Scientist: A lone aspartate sits among the lysines and arginines of this site on ribonuclease P protein component 2.

The target sequence is: MKGLKNLPLSLRERKRYIAFKIIPEEGEDFTYSDLQAGIWNTLLDFLGEYGVSRTSFWLMKDCWDEGQKMGILRCNHKSIDVVLTSLGMIDRLGDNRITFKILNITGTINSIKKKNYCSFKG

The starting nanobody is: QVQLVESGGGLVQSGDSLRLSCTASGRLSRFSLLGWYRQAPGKRRELVADIYSSGVTIYADSVKGRFTISRDNTKDTVYLQMNSLKPEDTAVYYCNAWDRVTDQDYWGKGTQVTVSS

Co-folded model of the target and the binder:
């Protein structure tokens, strides 16, 4: 039996990276915990537990830039449409009004890093 | 059963343009994700471009700014416009379609693109 990296491309999960920015309303702010909960709860509400599990969703904490309110999340290639639709429904994080803005979508983390959306701090 | 047929490949010179077409035997609008992949001799098949039913497009870094994926649902065809071709673009190009309802991937047989220096 071949290992996972020897599977044909049609059988391997292909990752996609979404760079985003949060624009809070003037005078509003939010915590990373609010961001994480807001995204997660929105995905659950739209997709259900099985739906979310099939996206391979991951919010990349190490790529969160608190000063610029920019982050990166990951999902599989089959889930871009449903993830983008879910993110488009977010207008609050906690009690704080925000605009969720998609900056870029790439097939590799290196493409995101080349465009300065992520500074590793580990 | 869906069949995908690529066309438009050939031999061109460095700097030339070429447009690939991929025609589906059924309605293209049923597919949530369409893409172009390529495989050069001795290399793995790699993503060139994806297009989603939402209109979102994704490109490999090596082709950004030179290649454009598009779709025409009235002709059941997805296109890859390839500009400023380089010898390293030489490969067999494959069309891919994914049906969300059946979770089935479909692949074409490929079309050869050869770029001479």
């Amino acid at each position: 039996m071949k290992g996972l990296k020897n599977l044909p491309l049609s059988l391997r999960e292909r990752k996609r990276y979404i760079a985003f920015k949060i624009i809070p309303e003037e005078g509003e702010d939010f915590t990373y915990s609010d961001l994480q909960a807001g995204i997660w709860n929105t995905l659950l509400d739209f997709l259900g537990e099985y739906g979310v599990s099939r996206t391979s969703f991951w919010l990349m904490k190490d790529c969160w830039d608190e000063g610029q309110k920019m982050g990166i999340l990951r999902c599989n290639h089959k889930s871009i449409d449903v993830v983008l639709t879910s993110l488009g429904m977010i207008d609050r994080l906690g009690d704080n009004r925000i605009t969720f803005k998609i900056l870029n979508i790439t097939g590799t983390i290196n493409s995101i890093k080349k465009k300065n959306y992520c500074s590793f701090k580990g | 059963q869906v069949q995908l047929v690529e066309s438009g490949g050939g031999l061109v010179q460095s700097g030339d343009s070429l447009r690939l077409s991929c025609t589906a035997s059924g309605r293209l609008s049923r597919f949530s994700l369409l893409g172009w992949y390529r495989q050069a001799p001795g290399k793995r098949r790699e993503l060139v471009a994806d297009i989603y039913s939402s209109g979102v497009t994704i490109y490999a870094d090596s082709v950004k700014g030179r290649f454009t994926i598009s779709r025409d649902n009235t002709k059941d065809t997805v296109y890859l416009q390839m500009n400023s071709l380089k010898p390293e673009d030489t490969a067999v190009y494959y069309c891919n379609a994914w049906d969300r309802v059946t979770d089935q991937d479909y692949w074409g047989k490929g079309t050869q693109v050869t770029v001479s220096s």

How do they meet?

Colleague: Numbering sequentially along each chain, not by an antibody scheme, that aspartate is target Asp81, and it faces binder Tyr52, Ser53 and Ser54 in CDR2. Binder Asp50 pairs with target Arg16, while CDR3 gathers around target Lys78. The structures are computed, and each change's effect is inferred from the predicted interface rather than measured.

Scientist: What do p.Ser32Asp, p.Ser53Asn and p.Ile58Leu do to the binder?

Colleague: Together they are predicted to be neutral. Position 32 in CDR1 loses its faint contact with target Asp81, Asn53 only brushes that residue instead of hydrogen bonding, and Leu58 loses target Thr106. Binder Asn96 gains a hydrogen bond to target Arg14, while binder Asp105 loses its salt bridge to target Lys78.

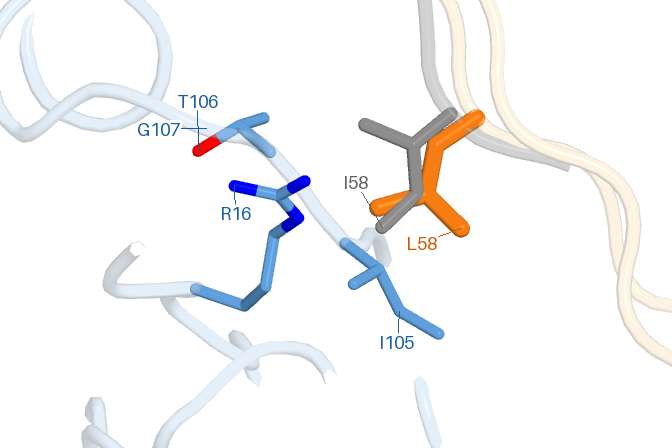
The p.Ile58Leu change, old side chain gray and new orange, with target Arg16, Ile105, Thr106 and Gly107 in blue. These views use one predicted model apiece and draw its polar contacts as dashes; the text counts only contacts that most of the models share.

Scientist: And p.Ile58Leu alone?

Colleague: Predicted binding is about the same. Isoleucine rests against target Arg16, Ile105 and Thr106, whereas leucine keeps only Ile105, suggesting that the other contacts are dispensable.

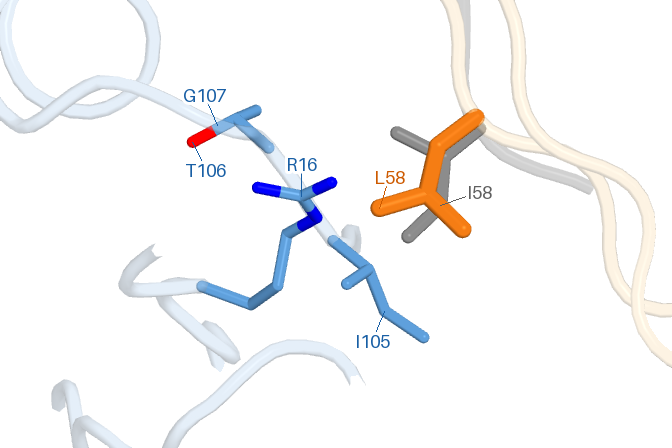
The p.Ile58Leu change beside target Arg16, Ile105, Thr106 and Gly107.

Scientist: What about p.Leu33Ser, p.Ser54Asn and p.Asn96Trp?

Colleague: That candidate is a far poorer predicted binder. Originally, Leu33 lies against target His77, Ser54 hydrogen bonds to target Asp81, and Asn96 grazes target Arg14. The candidate cannot be placed reliably, and no single change can be blamed.

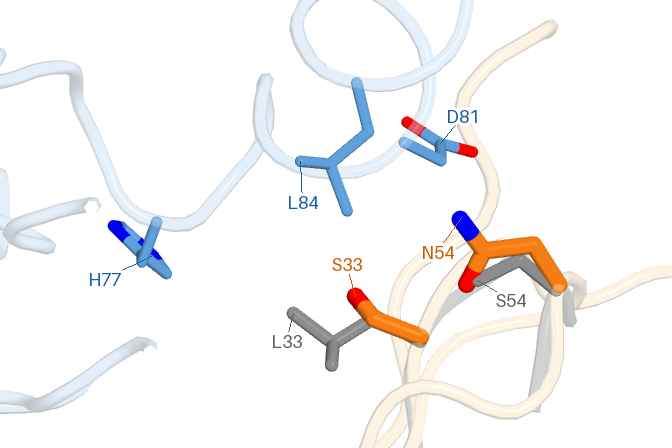
The p.Ser54Asn and p.Leu33Ser changes with target His77, Asp81 and Leu84.

Scientist: How does p.Asp103Trp fare in CDR3?

Colleague: It is disfavored by the calculation. Aspartate forms salt bridges with target Arg54 and Lys78, while tryptophan merely leans on Arg54. New contacts elsewhere, with target Asp81, Val82 and Ile105, apparently cannot make up for the lost charge pairing.

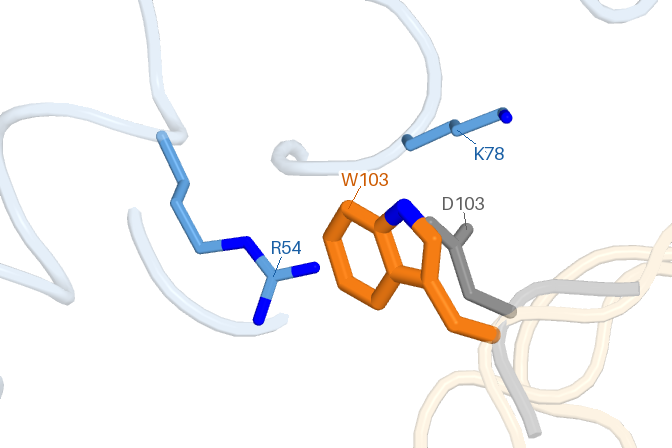
The p.Asp103Trp change with target Arg54 and Lys78.

Scientist: And p.Trp98Tyr, p.Arg100Asp and p.Asp105Thr in the same loop?

Colleague: The calculation finds little difference. Tyrosine lies along target Lys78 as tryptophan does, so either ring may serve. Position 100 loses its hydrogen bond to that lysine's backbone, and position 105 its salt bridge to the side chain, without evident net cost.

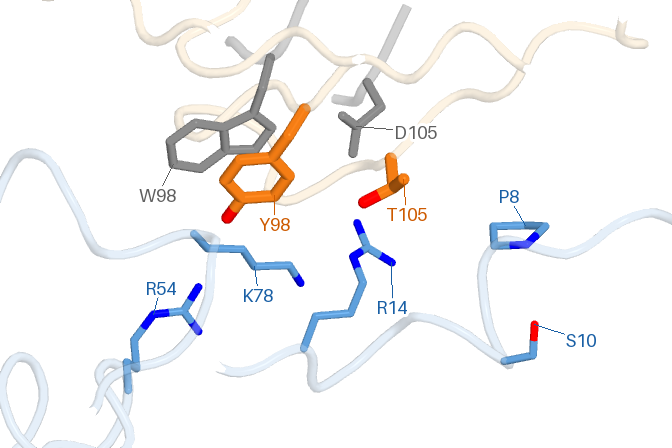
The p.Asp105Thr and p.Trp98Tyr changes with target Pro8, Ser10, Arg14, Arg54 and Lys78.

Scientist: What comes of p.Tyr52Gln, p.Trp98Tyr and p.Asp103Gln?

Colleague: This candidate is predicted to bind much more weakly. The original Tyr52 hydrogen bonds to the backbone of target His77 and nestles against target Ile80 and Asp81. Removing that ring and the charge of binder Asp103 could both hurt, but no dependable complex emerges to show how.

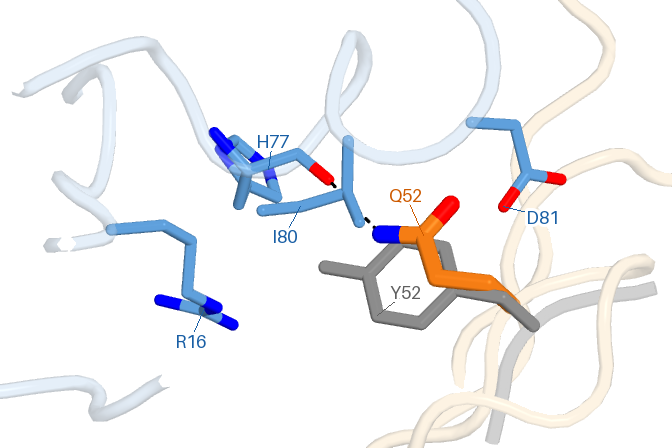
The p.Tyr52Gln change with target Arg16, His77, Ile80 and Asp81.

Scientist: What does p.Tyr52Met do by itself?

Colleague: It is predicted to be strongly deleterious, leaving the binder's placement uncertain. Methionine is hydrophobic but flexible, so the surface at target Ile80 and Asp81 probably prefers a flat, rigid ring.

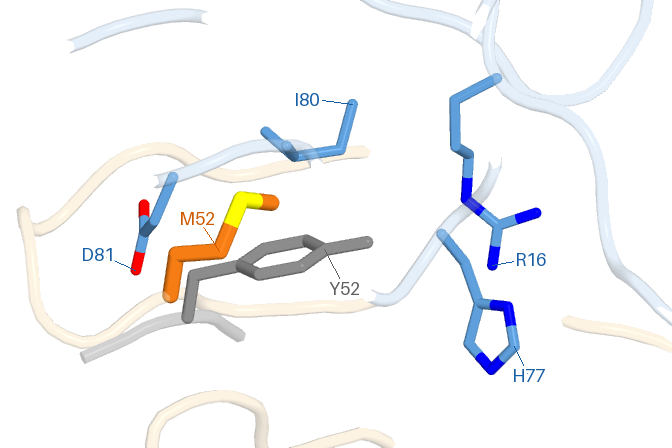
The p.Tyr52Met change with target Arg16, His77, Ile80 and Asp81.

Scientist: How about p.Asp50Ser, p.Tyr52Arg and p.Asp105Ser?

Colleague: The calculation heavily disfavors them and yields no trustworthy arrangement. The ring goes, as do the acids paired with target Arg16 and Lys78. Adding positive charge against a basic site plausibly compounds those losses.

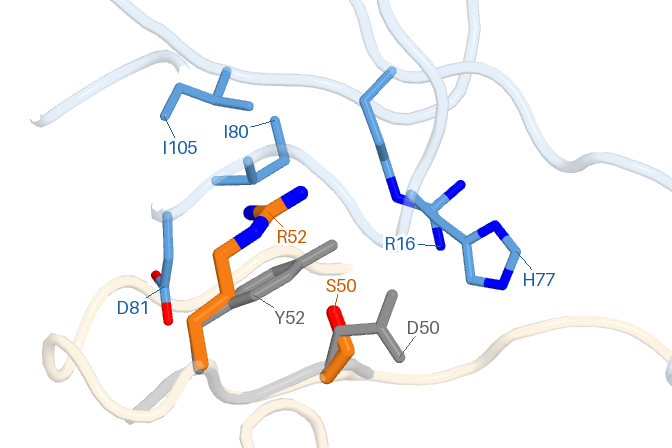
The p.Tyr52Arg and p.Asp50Ser changes laid onto the earlier design's pose, near target Arg16, His77, Ile80 and Asp81.

Scientist: And p.Tyr52Glu, p.Val56Tyr and p.Trp98Arg?

Colleague: Predicted binding is far weaker, and the new contacts are uncertain. In the old geometry, glutamate would approach target Asp81 and arginine target Lys78, both like-charge pairings. Tyrosine would add bulk where Val56 skims target Ile80, Leu84 and Ile105. Any of these might contribute.

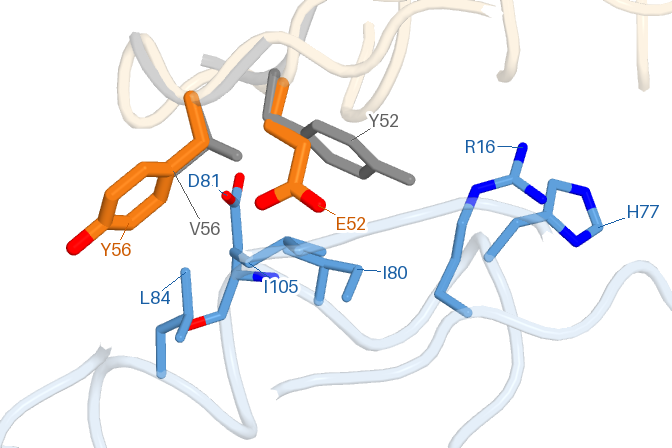
The p.Tyr52Glu and p.Val56Tyr changes laid onto the earlier design's pose, near target Ile80, Asp81, Leu84 and Ile105.

Scientist: What happens with p.Ser53Tyr?

Colleague: It is predicted to be neutral, so the starting nanobody remains the best design so far. Serine's hydrogen bond to target Asp81 disappears and tyrosine finds no lasting partner, while binder Asn96 gains a hydrogen bond to target Arg14. The serine's bond seems expendable.

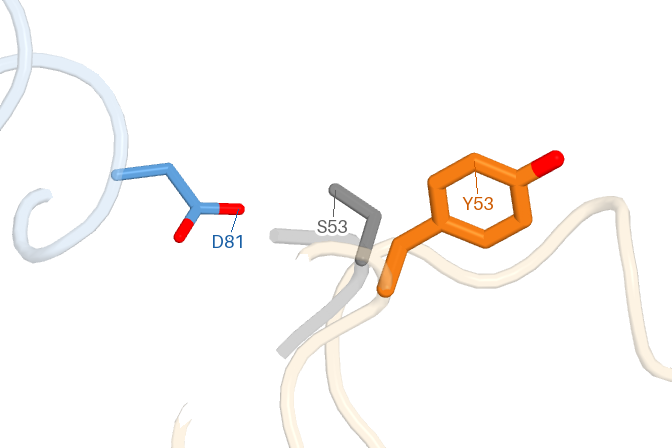
The p.Ser53Tyr change with target Asp81.

Scientist: And p.Asp105Glu?

Colleague: This candidate is predicted to bind more tightly and becomes the best design so far. The CDR3 salt bridge switches from target Lys78 to target Arg14. Glutamate's extra methylene probably lets the same charge reach a new partner, while the lysine still has binder Asp103.

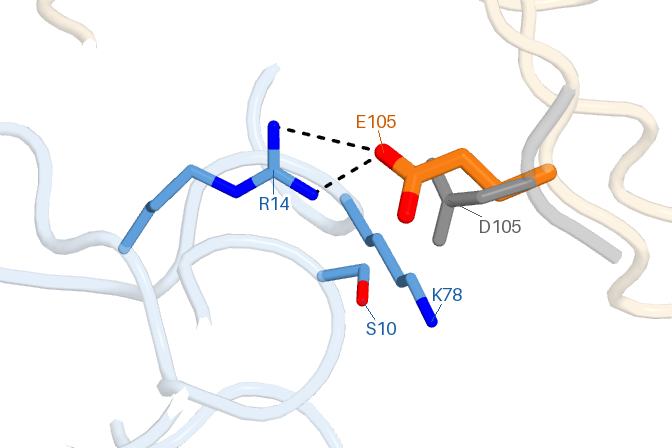
The p.Asp105Glu change with target Ser10, Arg14 and Lys78.

Scientist: With Glu105 carried forward, what does p.Asp50Lys do?

Colleague: It makes a much poorer predicted binder, with no reliable placement. The CDR2 acid that pairs with target Arg16 becomes a base, likely turning attraction into repulsion.

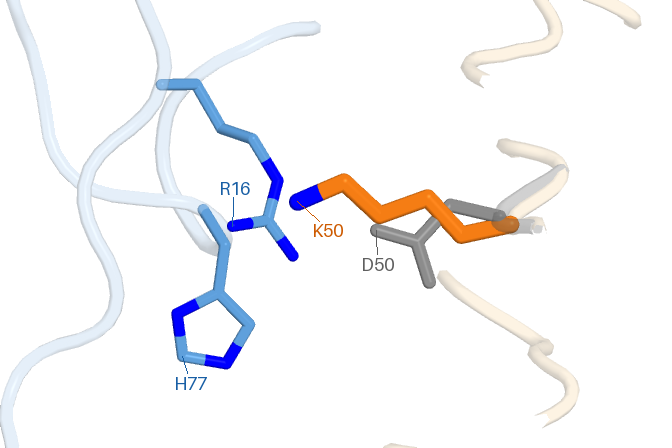
The p.Asp50Lys change laid onto the earlier design's pose, with target Arg16 and His77.

Scientist: What about p.Tyr52Gln, p.Asn96Arg and p.Arg100Lys?

Colleague: The combination is predicted to be severely deleterious, and its contacts cannot be assigned. Losing the ring is again a suspect. However, Arg96 also brings positive charge near target Arg14, and Lys100 replaces the arginine bonded to the backbone of target Lys78.

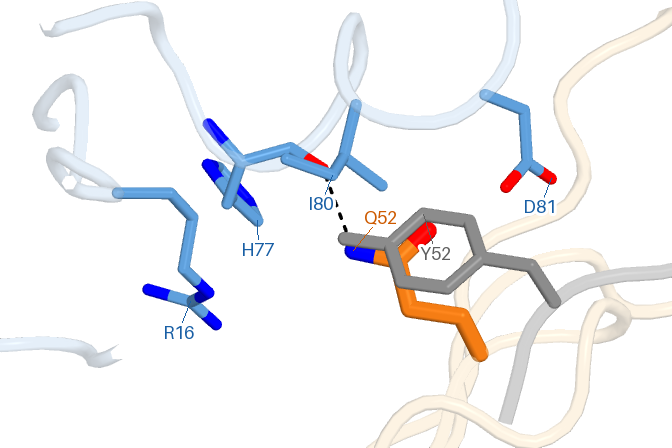
The p.Tyr52Gln change beside target Arg16, His77, Ile80 and Asp81.

Scientist: How do p.Tyr52Phe, p.Ile58Val and p.Asp99Asn fare?

Colleague: They are favored by the calculation, and all join Glu105 in the best design so far. Phenylalanine gives up the hydrogen bond to target His77 but keeps target Ile80 and Asp81 and adds Lys78. Valine retains only target Ile105. Position 99 has no persistent contact either way. Elsewhere, binder Arg100 gains a salt bridge to target Asp81 as binder Ser54 loses its hydrogen bond there. The hydroxyl at 52 looks unnecessary, though no one change can take the credit.

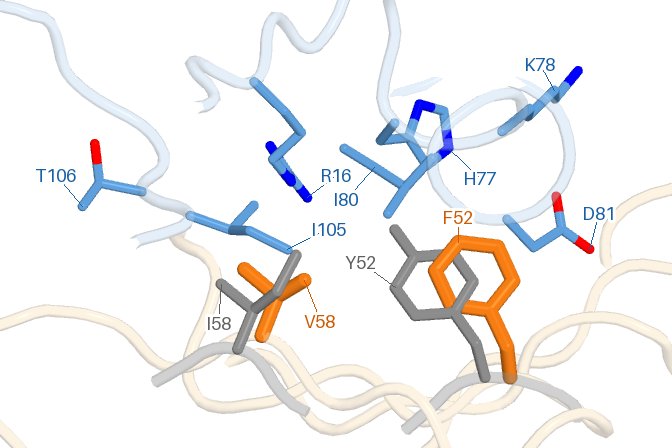
The p.Tyr52Phe and p.Ile58Val changes with target His77, Lys78, Ile80, Asp81 and Ile105.

Scientist: From there, what does p.Val101Ala do?

Colleague: Predicted binding is essentially unchanged, and valine stays. Neither side chain at this CDR3 position touches the target consistently, which probably explains the indifference.

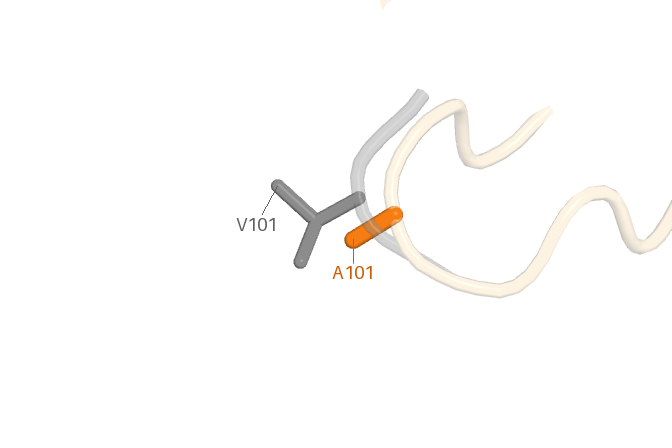
The p.Val101Ala change, with no target residue close enough to be drawn.

Scientist: And p.Phe52Met?

Colleague: That candidate is predicted to bind more weakly, so phenylalanine stays. Methionine keeps target Ile80 and Asp81 but loses Lys78. Binder Arg100 loses its salt bridge to target Asp81, and binder Ser54 regains its hydrogen bond. A ring again seems preferable, although the penalty is milder than for methionine in the starting nanobody.

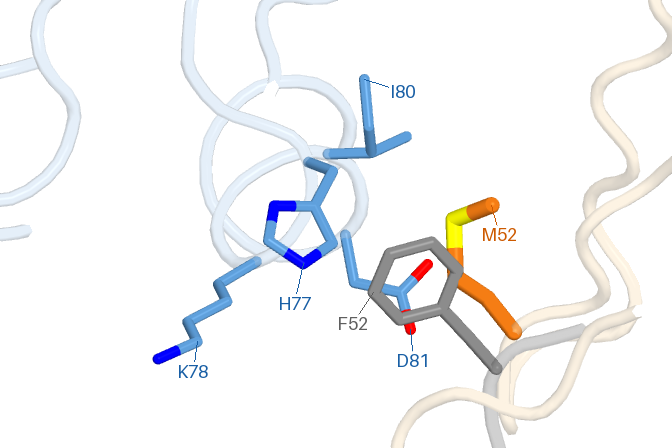
The p.Phe52Met change with target His77, Lys78, Ile80 and Asp81.

Scientist: Which design is best overall?

Colleague: The one carrying p.Tyr52Phe, p.Ile58Val, p.Asp99Asn and p.Asp105Glu. It is a far better predicted binder than the start, with moderate confidence in its modelled interface.

Its sequence is: QVQLVESGGGLVQSGDSLRLSCTASGRLSRFSLLGWYRQAPGKRRELVADIFSSGVTVYADSVKGRFTISRDNTKDTVYLQMNSLKPEDTAVYYCNAWNRVTDQEYWGKGTQVTVSS

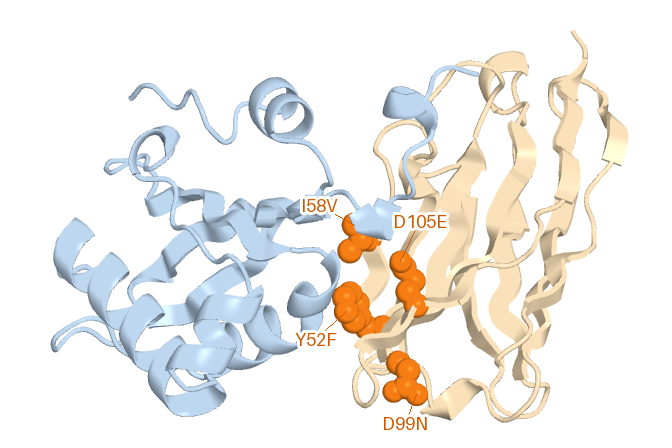
The whole final complex, target pale blue and binder pale orange, with side chains that differ from the start as orange spheres.

Scientist: So what does this target want from a binder?

Colleague: The predictions favor an aromatic ring at binder position 52, against target Lys78, Ile80 and Asp81. They also favor acids matched to the target's bases: binder Asp50 for Arg16, Asp103 for Lys78, and the longer Glu105 for Arg14. In the best design, binder Arg100 pairs with the target's lone aspartate, though its separate contribution is unknown.

There seems to be more freedom at binder positions 53 and 101, while 58 accommodates different branched hydrophobic side chains against target Ile105. What the predictions argue against is a nonaromatic residue at 52, a charge reversal at 50, or trading the acid at 103 for hydrophobic bulk.